# Side-chain changes in a minibinder against a Paenibacillaceae UPF0102 protein

The target was the UPF0102 protein SAMN05720606_117100 from Paenibacillaceae, or possibly one domain of it, and the binder was a helical minibinder of 93 residues.

Target sequence: MVEQGSGQKPSGKLTRQQKGKIGEEEACRWLVNQGYSILQRNWRCRSGEVDIIAVREDLLIFVEVRSRSSNSGFGTPQESVDQRKMQQVRSTAGVYIQMSGEHTRQIRFDVIAVMMNHFGKIMSINHLENAF

Starting binder sequence: SEEERERAELERALAELLRAAAKVRRTGRERPSPELIAELFESYVRFRRAFRRVSERRLRRAIEGLSPEEAERVREASRRLRERVTEAATSLL

Modelled complex:
Amino acid sequence: MVEQGSGQKPSGKLTRQQKGKIGEEEACRWLVNQGYSILQRNWRCRSGEVDIIAVREDLLIFVEVRSRSSNSGFGTPQESVDQRKMQQVRSTAGVYIQMSGEHTRQIRFDVIAVMMNHFGKIMSINHLENAF
Amino acid sequence: SEEERERAELERALAELLRAAAKVRRTGRERPSPELIAELFESYVRFRRAFRRVSERRLRRAIEGLSPEEAERVREASRRLRERVTEAATSLL
């Protein structure tokens, strides 16, 4: 009476949450390849959450990652961050700076837009510096 | 011009930061609302970004045509000013 069944049930497509995790991982890989060091992922406080906090030399960046699964043609992918989210990220960054003591670096707010298919294959990544 | 827009944004950002700080002080012994705290941090960050833009443009103009040694002295002075301004703004938090 005891069979170890194969408990895995294949799902043909990724959930929105799974796509978000893949997108954040690819964004971190992209940033490391561009010379950044990752300080925090999904850093939270009462004001909100920042997806990625990274540094390169005298630059501290706060990054919002946007994942999409659609064809956008040949144009540069653009993913707007709405006004409430921008305010939340800026406020959260302020808390981080206060708590971490990172007062002396220059700061920048970026978006990284990650396009993937429904199964998680990365189709493109677009790093929009100074996006907000 | 782009320079004029940057200066106007810096002036607005500073005014907003000072207003938010004043609102927090007016709460006295009461705790400021979460929304007011968010306003303070957001205005602080906006001020730092605006100041960076203006100071970088001024630095580029100030070093134009200078010898490397003269340019480095100007860069150092700019860095010290930025540090002092940042410290002053941080003190409002």

The site on the target comprised a helix face running from Q87 to Q98, a loop from E102 to R105, and a strand bearing Q106, I107 and F109, with F132 nearby. All structures and changes in binding described here were computed, not measured.

Each variant was made from, and compared with, the best design up to that point, called the reference. The first reference was the starting design, which could not be placed on the target with confidence.

## Binder helices 2 and 3

The first variant changed V to A at position 45 and R to P at position 52, both in helix 2, where no starting contacts could be assigned. The pair was predicted to weaken binding, and the placement stayed uncertain. Proline may have disrupted the helix, although its effect was not separated from that of alanine.

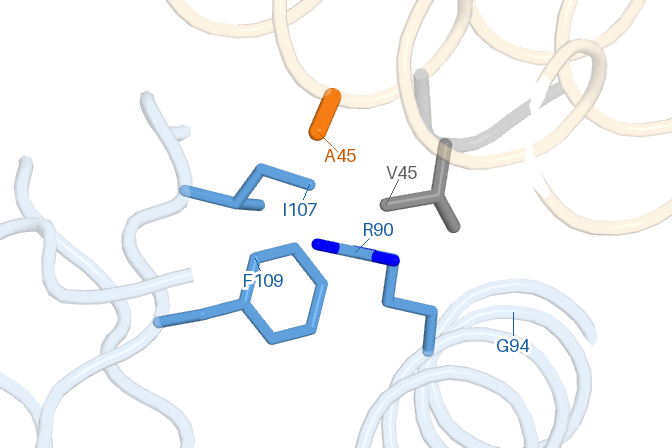
V to A at binder position 45, with the old side chain gray, the new one orange, and target R90, G94, I107 and F109 blue. The close-ups each come from a single predicted structure, whose polar contacts are dashed; the text follows the consensus of the predictions, so the two can differ.

Changing E to G at position 56 in helix 2, along with R to L at position 82 in helix 3, was also predicted to weaken binding. No reliable contacts were available to explain this, though glycine generally destabilizes helices.

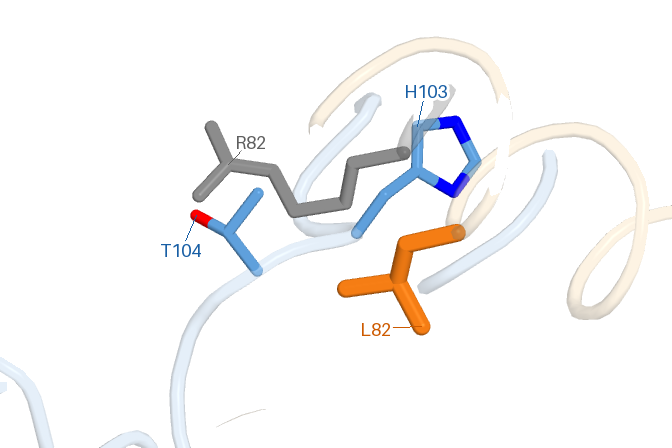
R to L at binder position 82 near target H103 and T104, with the old binder laid onto the new pose.

The next variant changed only R to Y at position 52. It was predicted to strengthen binding and became the reference. The binder now took a defined position, with its Y52 against Q106 of the target strand. An aromatic ring probably offered a firmer packing surface than flexible arginine.

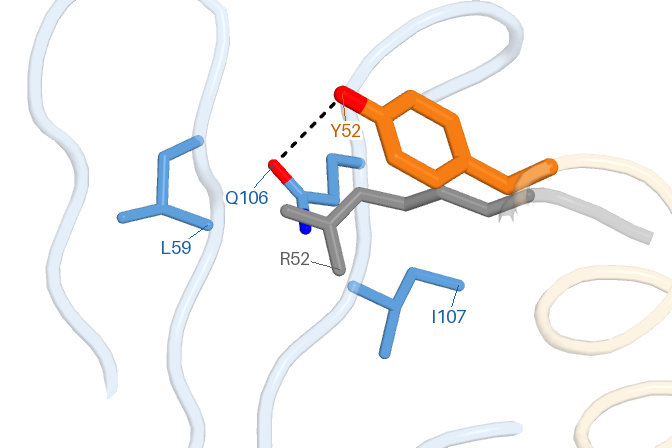
R to Y at binder position 52, with target L59, Q106 and I107.

## Facing the target helix and loop

R to Y at position 48 was combined with L to T at position 93. Binder R48 had hydrogen-bonded to the backbone of target E102 and R105 and rested against I107, while the binder's terminal L93 had touched target Q98. The variant was predicted to weaken binding greatly and had no dependable pose. Tyrosine cannot reproduce arginine's spread of hydrogen-bond donors, a plausible cause, but either change could have contributed.

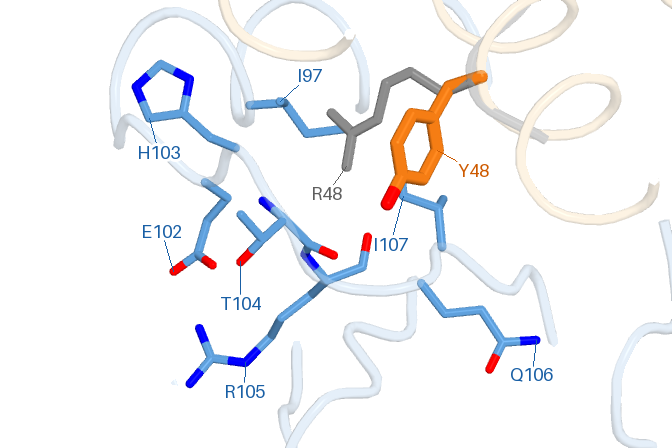
R to Y at binder position 48, overlaid on the reference pose, with target I97 and E102 through I107.

Another variant changed F to D at position 41 and V to A at position 45. Binder F41 had lain across S91, G94, V95 and Q98 of the target helix, and binder V45 against target F109. A large weakening of binding was predicted, and the binder could no longer be placed reliably. Both changes removed nonpolar surface, and aspartate may also have been costly to bury.

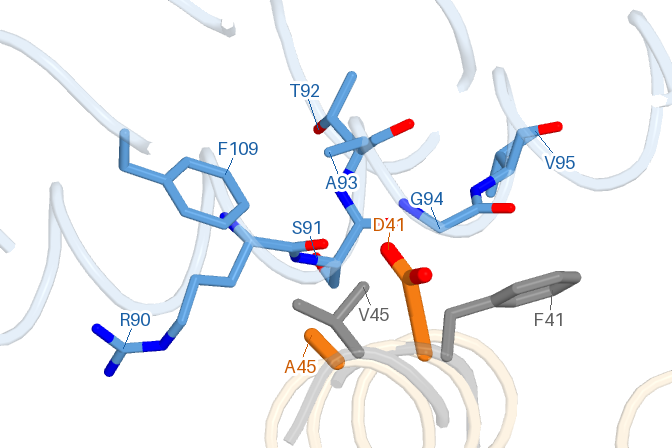
F to D at binder position 41 and V to A at 45, overlaid on the reference pose, with target R90 through V95 and F109.

F to I at position 41 and Y to H at position 52 replaced the rings that met the target helix and target Q106, respectively. Together they were predicted to weaken binding sharply, leaving the pose unresolved. Branched isoleucine and the smaller histidine may each have covered these surfaces less well.

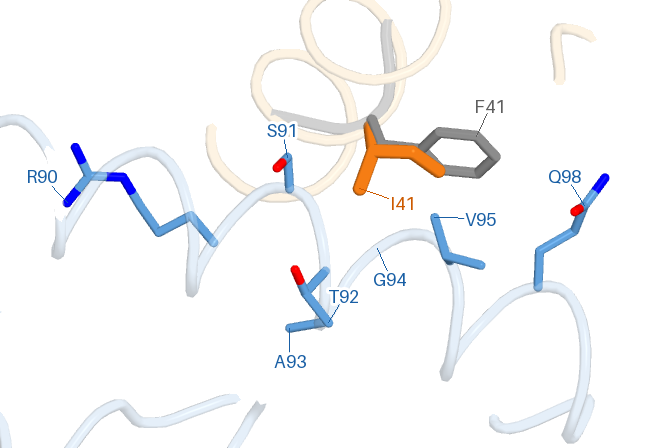
F to I at binder position 41, overlaid on the reference pose, near target S91, G94, V95 and Q98.

In helix 3, E to R at position 87 reversed the charge of a residue that had no consistent contact with the target. The change was predicted to weaken binding greatly, and no clear pose remained. The contacts did not explain this result.

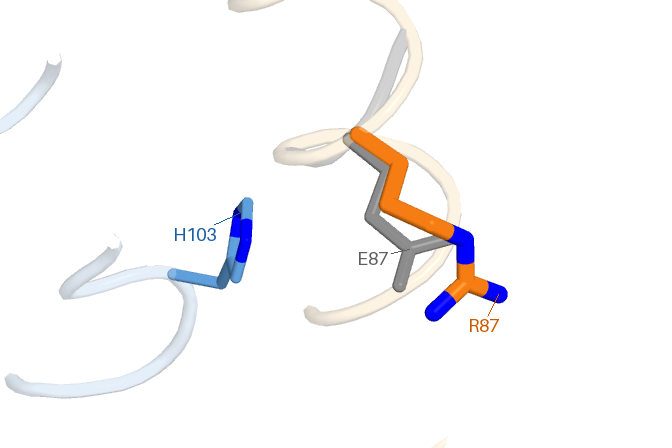
E to R at binder position 87, overlaid on the reference pose, with target H103.

F to K at position 41 replaced the ring lying over target G94 and V95, with no accompanying change. Binding was predicted to weaken markedly, and the placement was again uncertain. Glycine leaves a shallow hollow on a helix surface, which probably suited a flat ring better than a flexible, charged chain.

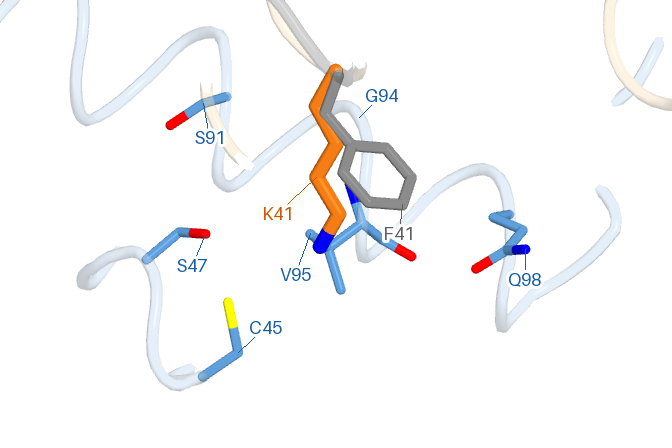
F to K at binder position 41, overlaid on the reference pose, near target S91, G94, V95 and Q98.

## Polar positions in and around the interface

R to E at position 80 reversed another helix 3 charge with no regular partner on the target. It was predicted to leave binding essentially unchanged and was not kept. The glutamate likewise made no lasting contact, consistent with a position outside the interface.

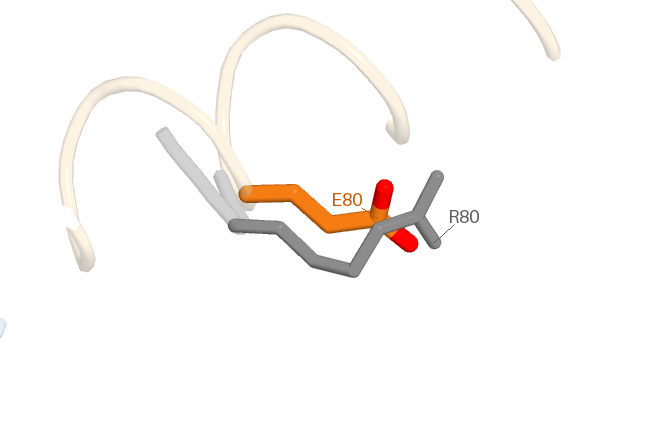
R to E at binder position 80, with no target residue near enough to be drawn.

E to D at position 42 was paired with R to Q at position 49. Binder E42 had touched target Q87 and formed a salt bridge with R90. Binder R49 had packed against target F109 and hydrogen-bonded to N130 and the F132 backbone, but lay near the like charge of R90. The pair was predicted to strengthen binding, and both changes were carried forward.

Binder D42 kept the salt bridge and touched target S91, while binder Q49 stayed against F109 and hydrogen-bonded to the I107 backbone. Binder R46 also came to rest against target R90. Reduced charge repulsion may have helped, although neither change was tested alone.

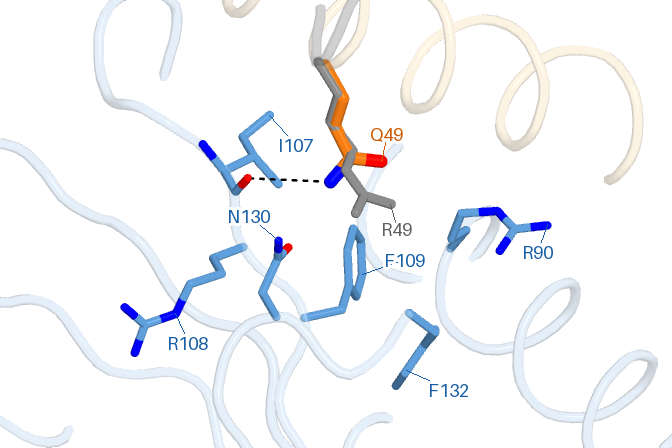
R to Q at binder position 49, with target R90, I107, F109, N130 and F132.

T to A at position 90 shortened a helix 3 residue that had only grazed target H103. This variant was predicted to strengthen binding and became the reference. Binder A90 made only marginal contact with target Q98, but binder E87 now packed against H103. The smaller, helix-favoring side chain may have let helix 3 settle against the target loop.

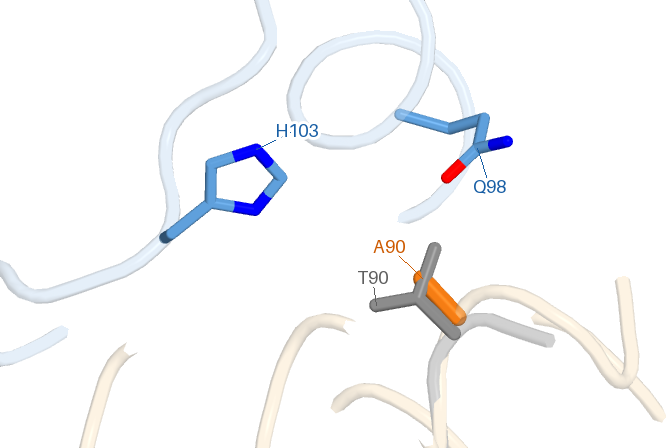
T to A at binder position 90, with target Q98 and H103.

## Helix 2 across the target helix and strand

F to S at position 41 removed the ring spanning target S91, G94, V95 and Q98, and was predicted to weaken binding greatly. Serine reached only S91, and binder D42 lost its contact with target Q87. A new hydrogen bond from the backbone of binder A38 to S91 apparently could not offset the lost packing.

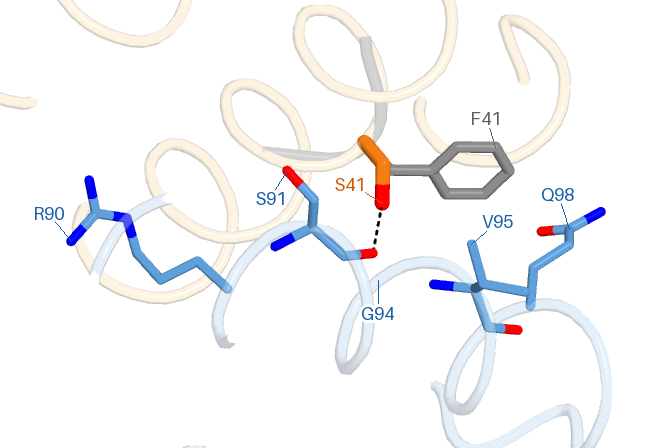
F to S at binder position 41, with target R90, S91, G94, V95 and Q98.

A to S at position 38 came with Q to H at position 49. Binder A38 had brushed target S91, and binder Q49 had engaged the I107 backbone and F109. The prediction was a pronounced weakening of binding, with no trustworthy pose. Histidine's rigid ring may have fitted the strand poorly, but a contribution from serine could not be excluded.

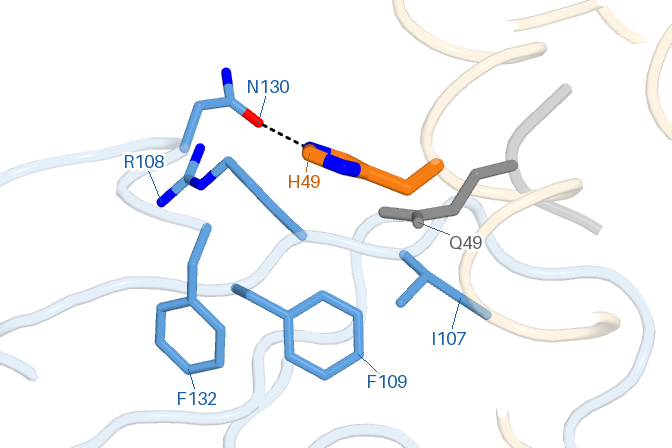
Q to H at binder position 49, with target I107, R108, F109, N130 and F132.

R to Y at position 48 was then made alone, replacing the arginine that bonded to the backbone of target E102 and R105 and lay against H103 and I107. It was predicted to weaken binding severely. The binder adopted a different pose, with its Y48 against target I97, Q98, G101 and H103. This suggested that arginine's hydrogen bonds helped hold the binder in register with the loop.

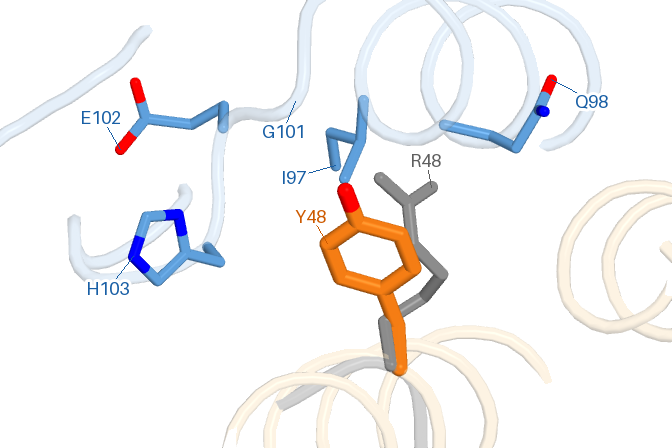
R to Y at binder position 48 near target I97, Q98, G101 and H103, with the old binder laid onto the new pose.

D to H at position 42 replaced the aspartate that touched target Q87 and S91 and paired with R90. Binding was predicted to weaken greatly. Histidine still met Q87 and hydrogen-bonded to R90, and the backbone of binder A38 gained a hydrogen bond to S91. However, both the salt bridge and the packing of binder R46 against R90 were lost, suggesting that a neutral hydrogen bond was a poor substitute for the charge pair.

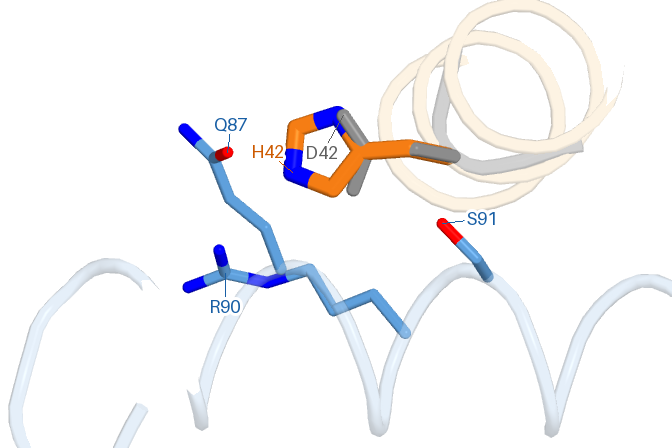
D to H at binder position 42, with target Q87, R90 and S91.

D to N at position 42 and L to A at position 93 altered the partners of target R90 and Q98, respectively. The variant was predicted to weaken binding sharply and could not be positioned with confidence. Asparagine resembles aspartate in size but lacks its charge, which again pointed to the salt bridge, though lost leucine packing may also have mattered.

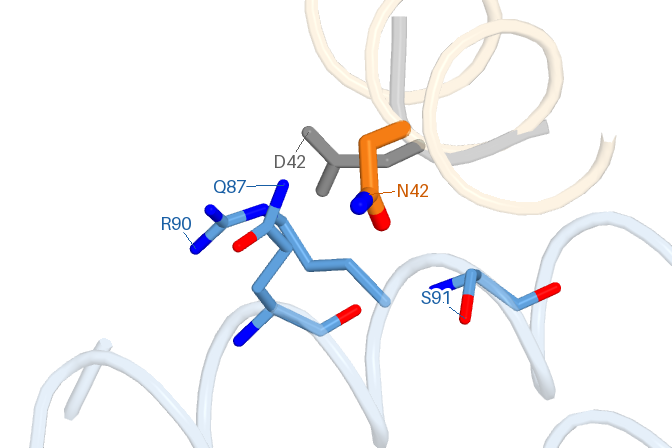
D to N at binder position 42, overlaid on the reference pose, with target Q87, R90 and S91.

F to L at position 41 exchanged the ring on the target helix for an aliphatic side chain. A large weakening of binding was predicted, and no well-defined complex emerged. Taken with the other substitutions here, this implied that hydrophobicity alone was insufficient and that phenylalanine's size and flatness mattered.

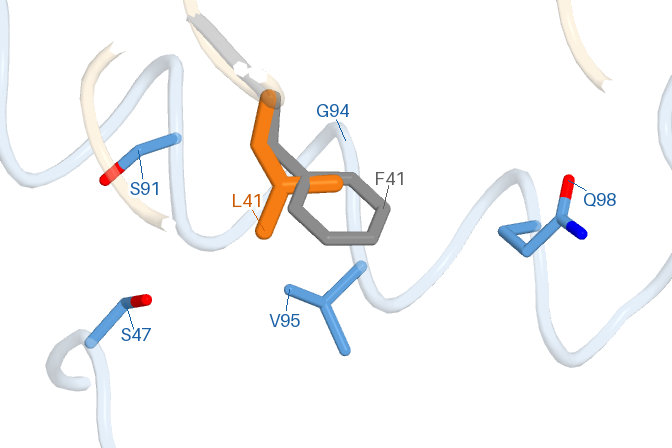
F to L at binder position 41, overlaid on the reference pose, near target S91, G94, V95 and Q98.

Q to M at position 49 was combined with E to Q at position 83 in helix 3. Binder Q49 had hydrogen-bonded to the target I107 backbone and touched F109, and binder E83 had rested on target T104. The variant was predicted to strengthen binding and became the reference. Binder M49 gave up the hydrogen bond and packed against I107 and F109, while binder Q83 stayed on T104. A flexible, nonpolar chain plausibly suited this hydrophobic stretch of strand, but removing the charge at position 83 could also have helped.

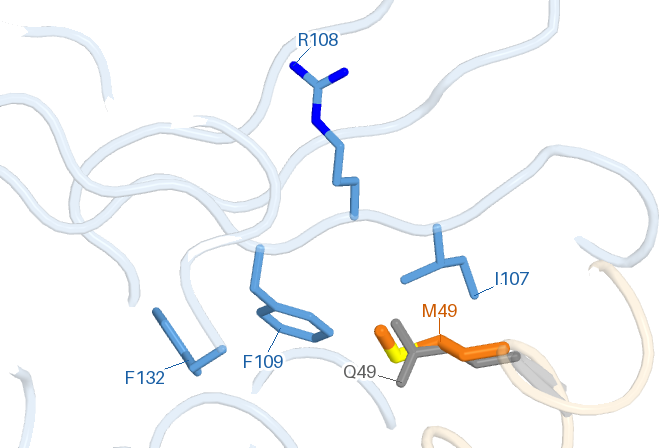
Q to M at binder position 49, with target I107, R108, F109 and F132.

## The whole interface

This last variant was the best overall. It differed from the start by carrying D42, M49, Y52, Q83 and A90, had a confidently modelled interface, and was predicted to bind far more strongly.

Final binder sequence: SEEERERAELERALAELLRAAAKVRRTGRERPSPELIAELFDSYVRFRMAFYRVSERRLRRAIEGLSPEEAERVREASRRLRQRVTEAAASLL

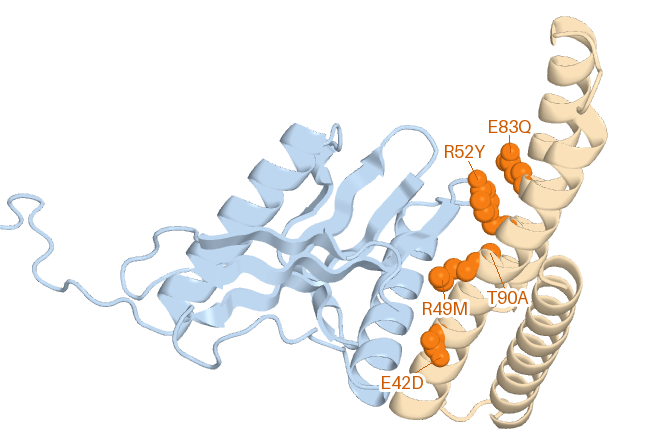
The final complex, with the target pale blue, the binder pale orange, and side chains that differ from the start as orange spheres.

The predictions favored an interface carried by binder helix 2, with phenylalanine at position 41 over target G94 and V95, an acidic residue at 42 paired with target R90, and arginine at 48 bonded to the target loop's backbone. Along the target strand, they favored tyrosine at 52 against Q106 and, on the evidence of paired changes only, valine at 45 and methionine at 49 against F109. Toward the binder's C terminus, they favored a small alanine at 90 and glutamate over arginine at 87, with less direct support for glutamine at 83 and leucine at 93.

The changes to avoid, by these predictions, were aliphatic, small polar or charged residues at binder position 41, loss of the negative charge at 42, and tyrosine at 48. More tentatively, they also argued against a positive charge at 49, beside target R90, and against proline or glycine within helix 2.